# Fitting a nanobody to YlqD, mutation by mutation

The target was the protein YlqD, or possibly a single domain of it.

Target sequence: MQIIKKVLIKQIVTEKSKEKLRNSFNDHKKRLEQECQQLRFEQRKLENKRNMSKQELSQRFQQEIKNRKEKMKLVDFKIEQLDILETGSEITEKEVEALVEVKEGSHWDKIMEESAIVIEDDVVTRIDE

The site combined a helical face, including Leu21, Phe25 and the stretch from Lys71 to Leu82, with a neighbouring strand running from Ile91 to Glu95. The binder was a 126-residue nanobody.

Starting nanobody: EVQLVESGGGLVQPGGSLRLSCAASGRTDSINIMAWFRQAPGQEREFVAGIDLKRDRSLYADSVRGRFTNSRDNSKNTLYLQMNSLRAEDTAVYYCAADTLGDPFFYNNPKAFEYWGQGTLVTVSS

Predicted structure:
């Protein structure tokens, strides 16, 4: 009789995976910088039309710019943490389900022990049963 | 922009069960990871469980794996934490958190989350 067992998928941190993520963070930061520039241009355009007081326009745009700058600081924090993250570390990426054979004489506690598949750069490098 | 509200905390005996809820509102389409953290008195906030929405995966701290289960409402705005086989060491304030960047490495670091709920207290005692 077969039953379903959960198996962990673990990723090994590599310089390749760190570089890929670092580039993604830098791209996100660049987009946030561009959004701040856009907000400054839009503020100046509205000030020339005088639909609202200069103080009210400043408050609205400064809050939006502040939100983006705070997110850029979070991105900077993640880049800093990524730079000190030790290569070779294992992180749990997800859980998958596998079929396990159960027979008379099987040891139930061993069947229910946690299993893992360890992946490094898309290659299975270890299986812990 | 994103608001998180936890509920479902309470007093329960060891071995008992509770289900926590985290209702998200605001710009919820920007959320990539939702997670549960907990903090006992005198301790730092620690990761409990999370859902990575971008990678369609659930994540668990080793201390709760097999006892706690994430799930979410079909509406996608509410994260649930089913807590079974509760122990005294599970006593803590449980916080819901959200991250809009969504990375595979820092899901268990509270400093990597930008939105937080106010918490719900879980007490496990006889």
């Amino acid at each position: 009789m077969q039953i379903i067992k959960k198996v962990l998928i673990k990723q090994i941190v590599t310089e390749k995976s760190k570089e890929k993520l670092r580039n993604s963070f830098n791209d996100h930061k660049k987009r946030l910088e561009q959004e701040c520039q856009q907000l400054r241009f839009e503020q100046r355009k509205l000030e020339n039309k005088r639909n609202m007081s200069k103080q009210e326009l400043s408050q609205r745009f400064q809050q939006e710019i502040k939100n983006r700058k705070e997110k850029m600081k979070l991105v900077d924090f993640k880049i800093e943490q990524l730079d000190i993250l030790e290569t070779g570390s294992e992180i749990t990426e997800k859980e998958v389900e596998a079929l396990v054979e159960v027979k008379e004489g099987s040891h139930w506690d061993k069947i229910m022990e946690e299993s893992a598949i360890v992946i490094e750069d898309d290659v299975v490098t270890r299986i812990d049963e | 922009e994103v608001q998180l509200v936890e509920s479902g905390g309470g007093l329960v005996q060891p071995g008992g069960s509770l289900r926590l809820s985290c209702a998200a509102s605001g710009r919820t389409d920007s959320i990539n990871i939702m997670a549960w953290f907990r903090q006992a008195p005198g301790q730092e906030r620690e990761f409990v469980a999370g859902i990575d929405l971008k990678r369609d995966r659930s994540l668990y701290a080793d201390s709760v794996r097999g006892r706690f289960t994430n799930s979410r409402d079909n509406s996608k705005n509410t994260l649930y934490l089913q807590m079974n086989s509760l122990r005294a060491e599970d006593t803590a304030v449980y916080y819901c958190a959200a991250d809009t960047l969504g990375d595979p490495f820092f899901y268990n670091n509270p400093k990597a989350f930008e939105y937080w709920g106010q918490g719900t207290l879980v007490t496990v005692s006889s």

Residues are numbered sequentially along each chain, without an antibody numbering scheme. A script chose the mutations, all in the binder, and each variant was built from and compared with the best design so far, the incumbent. All structures and effects on binding described here were predicted by a model, and none was measured in a laboratory.

## 1. R57E and D99G

The binder's Arg57, in CDR2, lay against the target's Glu93 and Lys94 and hydrogen-bonded to the backbone of Thr92 and Glu93. Asp99, in CDR3, formed a salt bridge with the target's Lys78.

Bearing R57E and D99G, the binder was predicted to bind less strongly, and both mutations were dropped. The model could not place it reliably. Glycine cannot form the salt bridge, and glutamate might have been repelled by the target's Glu93, but either change could have been responsible.

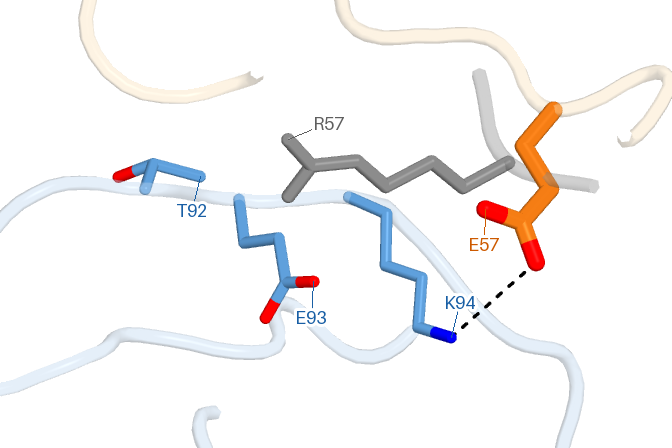
R57E near the target's Thr92, Glu93 and Lys94, with the old side chain in gray, the new one in orange and target residues in blue. The close-ups each come from a single predicted structure, whose polar contacts are dashed; the text goes by what most predictions agree on, which may be fewer bonds.

## 2. D99G and L101I

This variant combined D99G, at the Lys78 salt bridge, with a change to the binder's Leu101, which nestled among the target's His28, Lys71, Leu74, Val75 and Lys78.

With these mutations, modelled engagement was impaired, so the incumbent stayed. No dependable pose emerged. Isoleucine branches closer to the backbone than leucine and may have fitted poorly, though the missing charge at 99 could also account for the result.

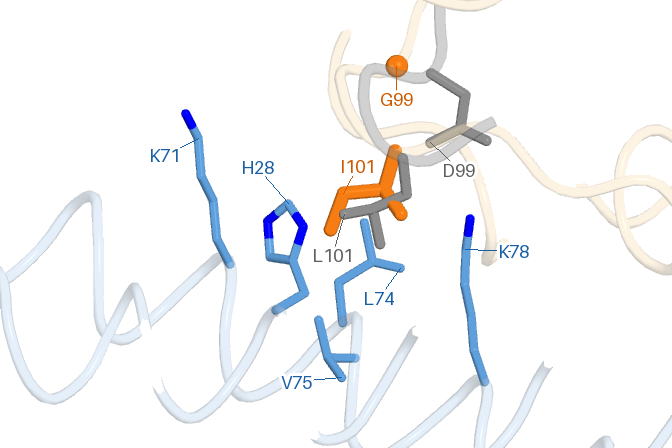
L101I and D99G with the target's His28, Lys71, Leu74, Val75 and Lys78.

## 3. L101Q and D103Y

Leu101 sat against the helical face, and the binder's nearby Asp103 touched the target's Leu21 and Phe25 while pairing with Lys78.

Once L101Q and D103Y were in the sequence, predicted affinity was lower, and neither was kept. The binder's position was uncertain. A polar amide may have suited the largely greasy surroundings of 101 badly, or tyrosine may have been too bulky at 103.

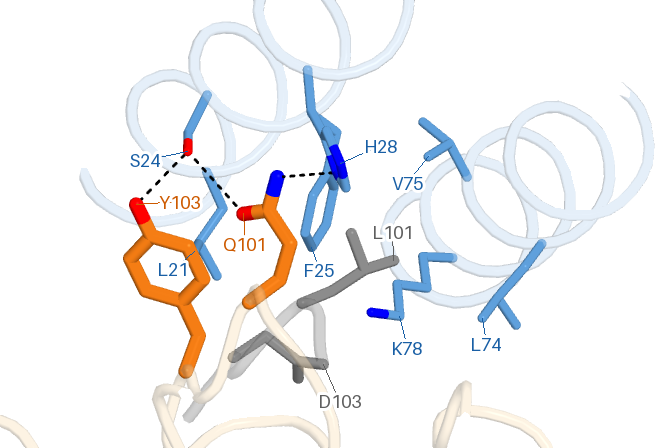
L101Q and D103Y beside the target's Leu21, Phe25, His28, Leu74 and Lys78.

## 4. D99E and F106W

The binder's Asp99 paired with the target's Lys78, and Phe106 rested on Lys78, Gln81 and Leu82.

Carrying D99E and F106W, the binder was expected to bind more weakly, and the pair was discarded. There was no trustworthy pose to inspect. Both mutations preserved the chemistry while adding size, which suggests that space around the target's Lys78 was tight for at least one of them.

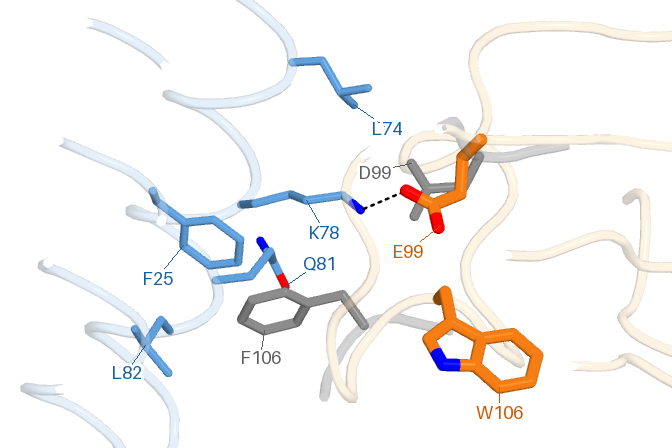
F106W and D99E near the target's Phe25, Lys78, Gln81 and Leu82.

## 5. F106R and N109S

Alongside Phe106, with its ring on the target's Lys78, Gln81 and Leu82, the binder's Asn109 only grazed Phe77 and Gln81.

When the binder took on F106R and N109S, its predicted engagement was severely impaired, and the incumbent held. The model settled on no clear arrangement. Arginine would trade a hydrophobic ring for a positive charge next to the target's Lys78, making it the likelier cause, although it was not tested alone.

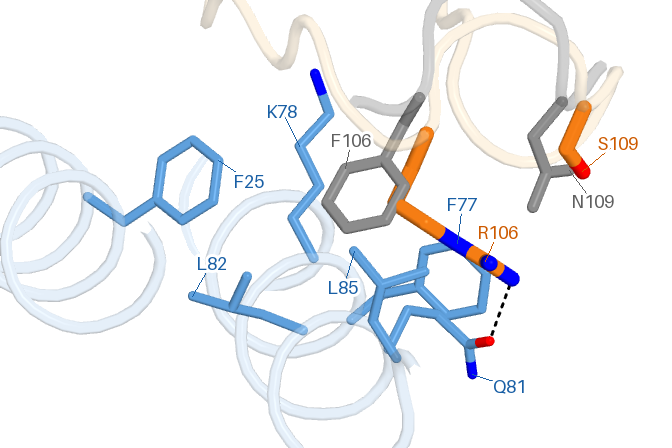
F106R and N109S with the target's Phe77, Lys78, Gln81 and Leu82.

## 6. Y107F

The binder's Tyr107 hydrogen-bonded to the backbone of the target's Thr92. Y107F removed just its hydroxyl group.

With Y107F in place, computed affinity fell, so tyrosine stayed. The pose could no longer be predicted with assurance. The hydroxyl had probably helped to hold CDR3 against the strand in this design.

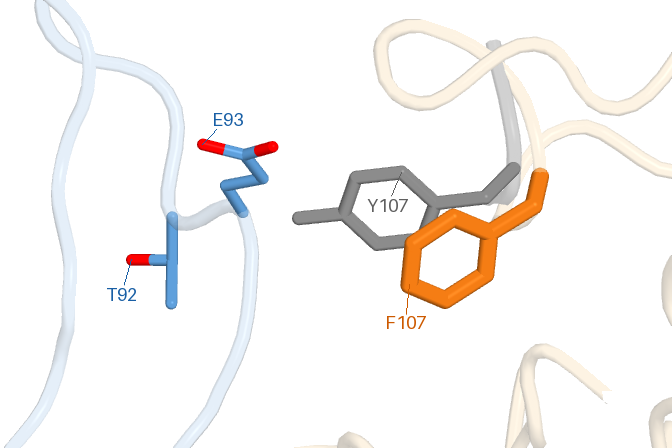
Y107F beside the target's Thr92 and Glu93.

## 7. G102Y and F105Y

The binder's Gly102 made only glancing contact with the target's Lys78. Phe105 occupied a hydrophobic pocket formed by the target's Val13, Leu21, Leu82, Leu85 and Ile91.

Bearing G102Y and F105Y, the binder was predicted to bind more strongly, and it became the incumbent. Tyr105 kept the pocket contacts and added a hydrogen bond to the target's Ser17, while Tyr102 made one to Glu93. The binder's Arg57 let go of Glu93 and sat near the like-charged Lys94. Either new hydrogen bond may have helped, and the credit could not be divided.

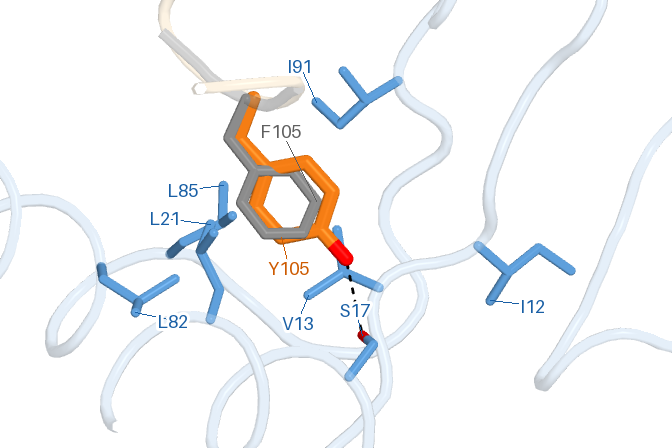
F105Y among the target's Val13, Ser17, Leu21, Leu82, Leu85 and Ile91.

## 8. F113D and Y115I

The binder's Phe113 and Tyr115, at the end of CDR3, brushed the target's Leu74 and Lys71, respectively.

With F113D and Y115I, engagement was expected to weaken, and both were rejected. Neither new residue held a steady contact, and the binder adopted a different pose. Such light contacts hardly explain that shift, so the aromatic rings may have been supporting the loop's own shape.

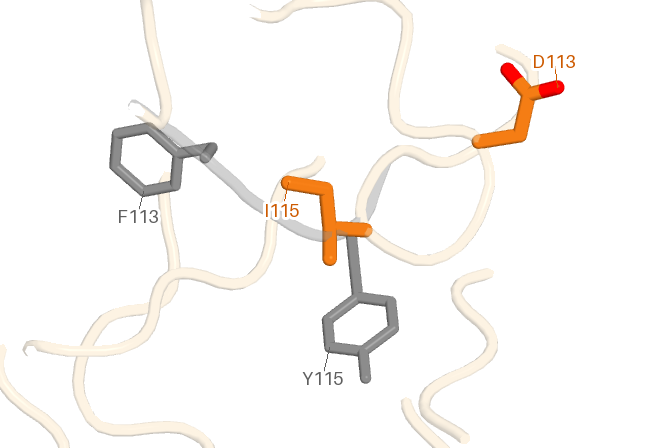
Y115I and F113D, with the old binder laid onto the new pose and no target residue near enough to draw.

## 9. R57S and P104Y

The binder's Arg57 lay against the target's Lys94, positive beside positive, and Pro104 touched Leu21.

Once R57S and P104Y were in the sequence, predicted affinity was higher, and both were carried forward. Ser57 still touched Lys94, while Tyr104 reached the target's Gln11 and Glu93. The binder's Ser58 gained a backbone-to-backbone hydrogen bond with Glu95, and Leu101 a backbone hydrogen bond to Lys78, although Asp103 lost its salt bridge there. Relief of repulsion and a broader contact at 104 were both plausible contributors.

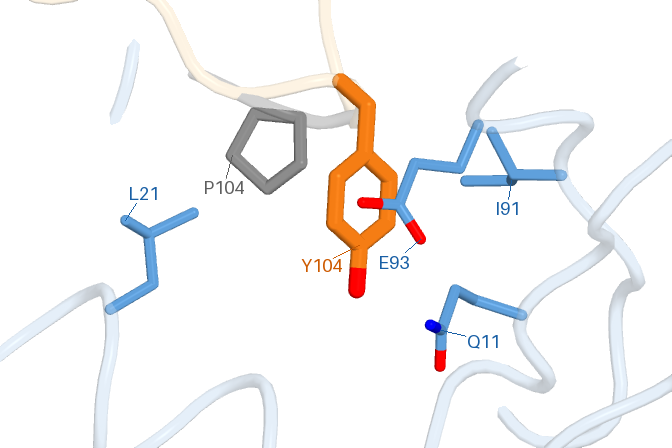
P104Y with the target's Gln11, Leu21, Ile91 and Glu93.

## 10. S58W and Y104Q

The binder's Ser58 was bonded through its backbone to the target's Glu95, and Tyr104 lay across Gln11 and Glu93.

Carrying S58W and Y104Q, the binder was modelled as binding less tightly, so the incumbent remained. Trp58 scarcely reached Glu95, the binder's Tyr60 lost contact with it too, and Gln104 leaned on the target's Ile91 instead. Bulk at 58 may have pried CDR2 from the strand, while glutamine lacked the ring's broad surface.

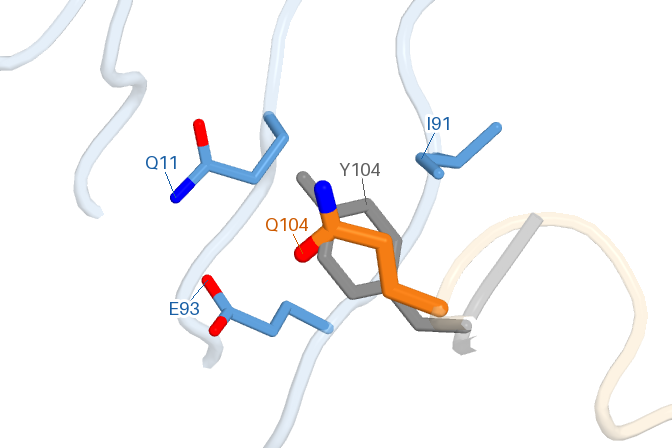
Y104Q near the target's Gln11, Ile91 and Glu93.

## 11. Y107W and N109W

In this incumbent, the binder's Tyr107 rested on the target's Ile91, and Asn109 on Phe77.

When the binder took on Y107W and N109W, computed engagement declined, and neither was retained. Trp109 spread across Phe77 and Gln81, but Trp107 left Ile91 and only skimmed the target's Glu93. The added contact at 109 perhaps could not make up for a poorer fit at 107.

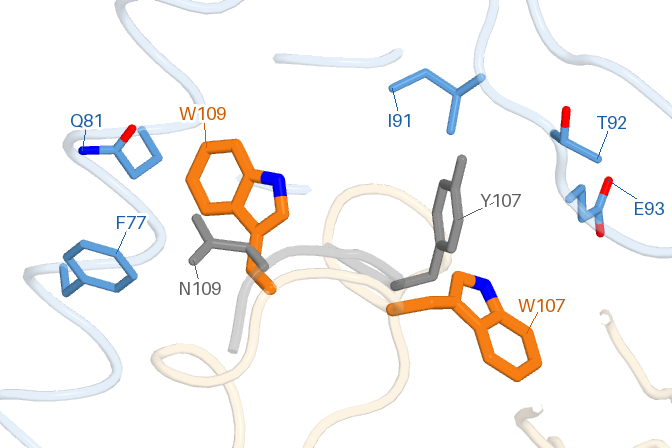
N109W and Y107W beside the target's Phe77, Gln81, Ile91 and Glu93.

## 12. D103V and E114W

The binder's Asp103 touched the target's Leu21. The binder's Glu114 lay against Lys71 and Leu74, forming a salt bridge with the lysine.

With D103V and E114W in the sequence, predicted affinity was about the same, and the incumbent was kept. Val103 met the target's Leu21 and Phe25, and Trp114 covered Glu70, Lys71 and Leu74. The binder's Glu1 took over the salt bridge to Lys71. Gains and losses may have cancelled, or both positions may simply have been tolerant.

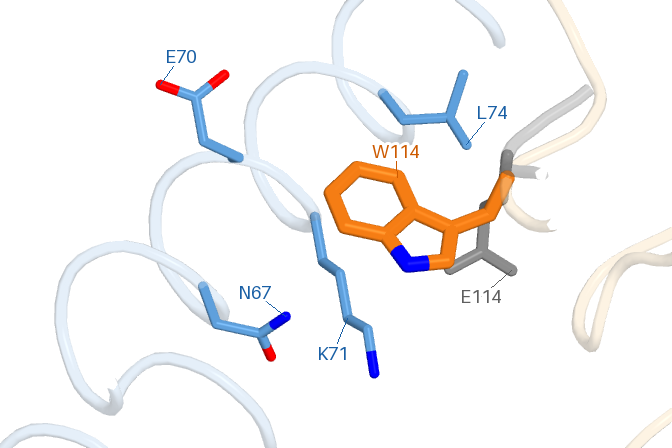
E114W with the target's Asn67, Glu70, Lys71 and Leu74.

## 13. R55D

The binder's Arg55, in CDR2, had no lasting contact with the target.

Bearing R55D, the binder was predicted to bind more tightly, and it became the incumbent. Asp55 formed a salt bridge with the target's Lys94, and Tyr104 extended its contact to Ile91. This mutation came alone, so the gain was its own, most likely because it set a negative charge beside the lysine.

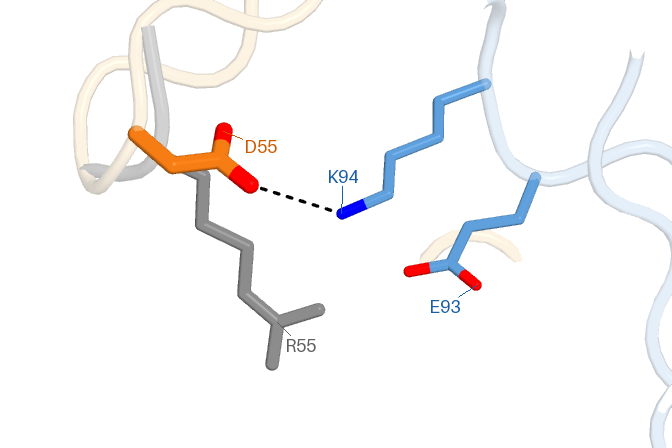
R55D near the target's Glu93 and Lys94.

## 14. D55W and Y105F

The binder's Asp55 paired with the target's Lys94, while Tyr105 filled the hydrophobic pocket and bonded to Ser17.

With D55W and Y105F, modelled engagement was impaired, and both were set aside. Trp55 found no stable partner, and Phe105 kept the pocket contacts without the hydrogen bond. The binder's Asp103 regained its salt bridge to Lys78, but that was not enough. Given variant 13, losing the Lys94 pairing probably explained at least part of the decline.

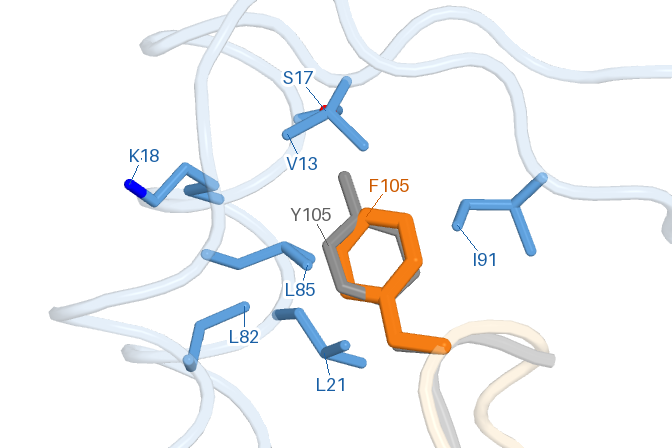
Y105F among the target's Val13, Ser17, Leu21, Leu82, Leu85 and Ile91.

## 15. D103S and Y105Q

The binder's Asp103 touched the target's Leu21, and Tyr105 contacted Val13, Leu21, Leu82, Leu85 and Ile91 as well as Ser17.

Once D103S and Y105Q were in the sequence, predicted affinity rose, making this the incumbent. Ser103 still touched Leu21, Gln105 retained only Leu85 and Ile91, and the binder's Phe106 gained contact with Leu82. The contacts did not explain the improvement well. Removing an unpaired charge beside a leucine may have helped, but neither mutation was isolated.

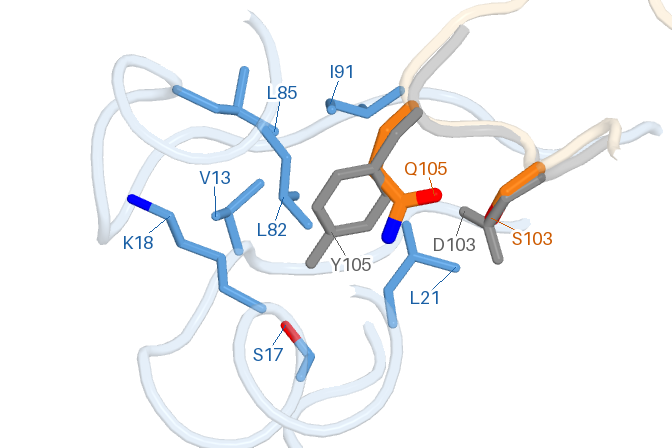
Y105Q and D103S with the target's Val13, Ser17, Leu21, Leu82, Leu85 and Ile91.

## 16. Y104I

The binder's Tyr104 lay against the target's Gln11, Ile91 and Glu93.

Bearing Y104I, the binder was expected to bind less strongly, so tyrosine was retained. Ile104 touched the same residues, but the binder's Leu59 lost the target's Glu93, and Phe106 exchanged Leu82 for Gln81. As in variant 10, a flat ring seemed to suit this spot better than a smaller side chain.

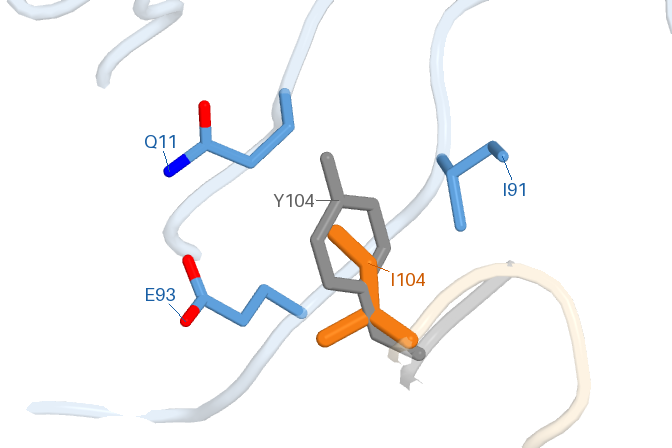
Y104I beside the target's Gln11, Ile91 and Glu93.

## What YlqD wants from a binder

The best design was variant 15, carrying R55D, R57S, G102Y, D103S, P104Y and F105Q relative to the start. It was predicted to bind far better than the starting nanobody, with a confidently modelled interface.

Final nanobody: EVQLVESGGGLVQPGGSLRLSCAASGRTDSINIMAWFRQAPGQEREFVAGIDLKDDSSLYADSVRGRFTNSRDNSKNTLYLQMNSLRAEDTAVYYCAADTLYSYQFYNNPKAFEYWGQGTLVTVSS

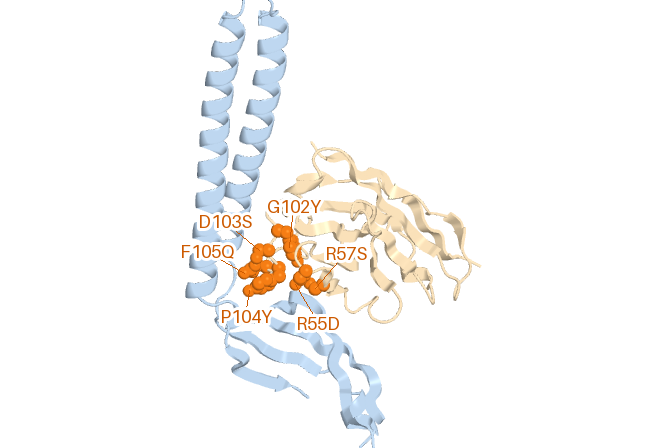
The final complex, with the target in pale blue, the binder in pale orange and side chains that differ from the start as orange spheres.

Along the target's strand, the predictions favored aspartate at binder position 55 to pair with Lys94, and tyrosine at 104 to cover Gln11, Ile91 and Glu93, each backed by a single-mutation comparison. Tyrosine also outdid phenylalanine at 107 in the starting design, and ended up against Ile91. Small serines at 57 and 58 accompanied a backbone bond to the target's Glu95, while the binder's Arg65 paired with the target's Glu95 and Glu114.

On the helical face, the favored designs kept Asp99 opposite the target's Lys78, Leu101 against Phe25 and His28, and Phe106 against Phe25, Lys78 and Leu82, though these positions were only ever changed as part of a pair. Serine at 103 and glutamine at 105 did well together, so the pocket did not appear to require an aromatic ring.

The predictions argued against positive charge near the target's Lys94 and against replacing the ring at 104 with isoleucine. With less certainty, they also disfavored arginine at 106, tryptophan at 55, 58, 106 or 107, and removing the aromatic pair at 113 and 115.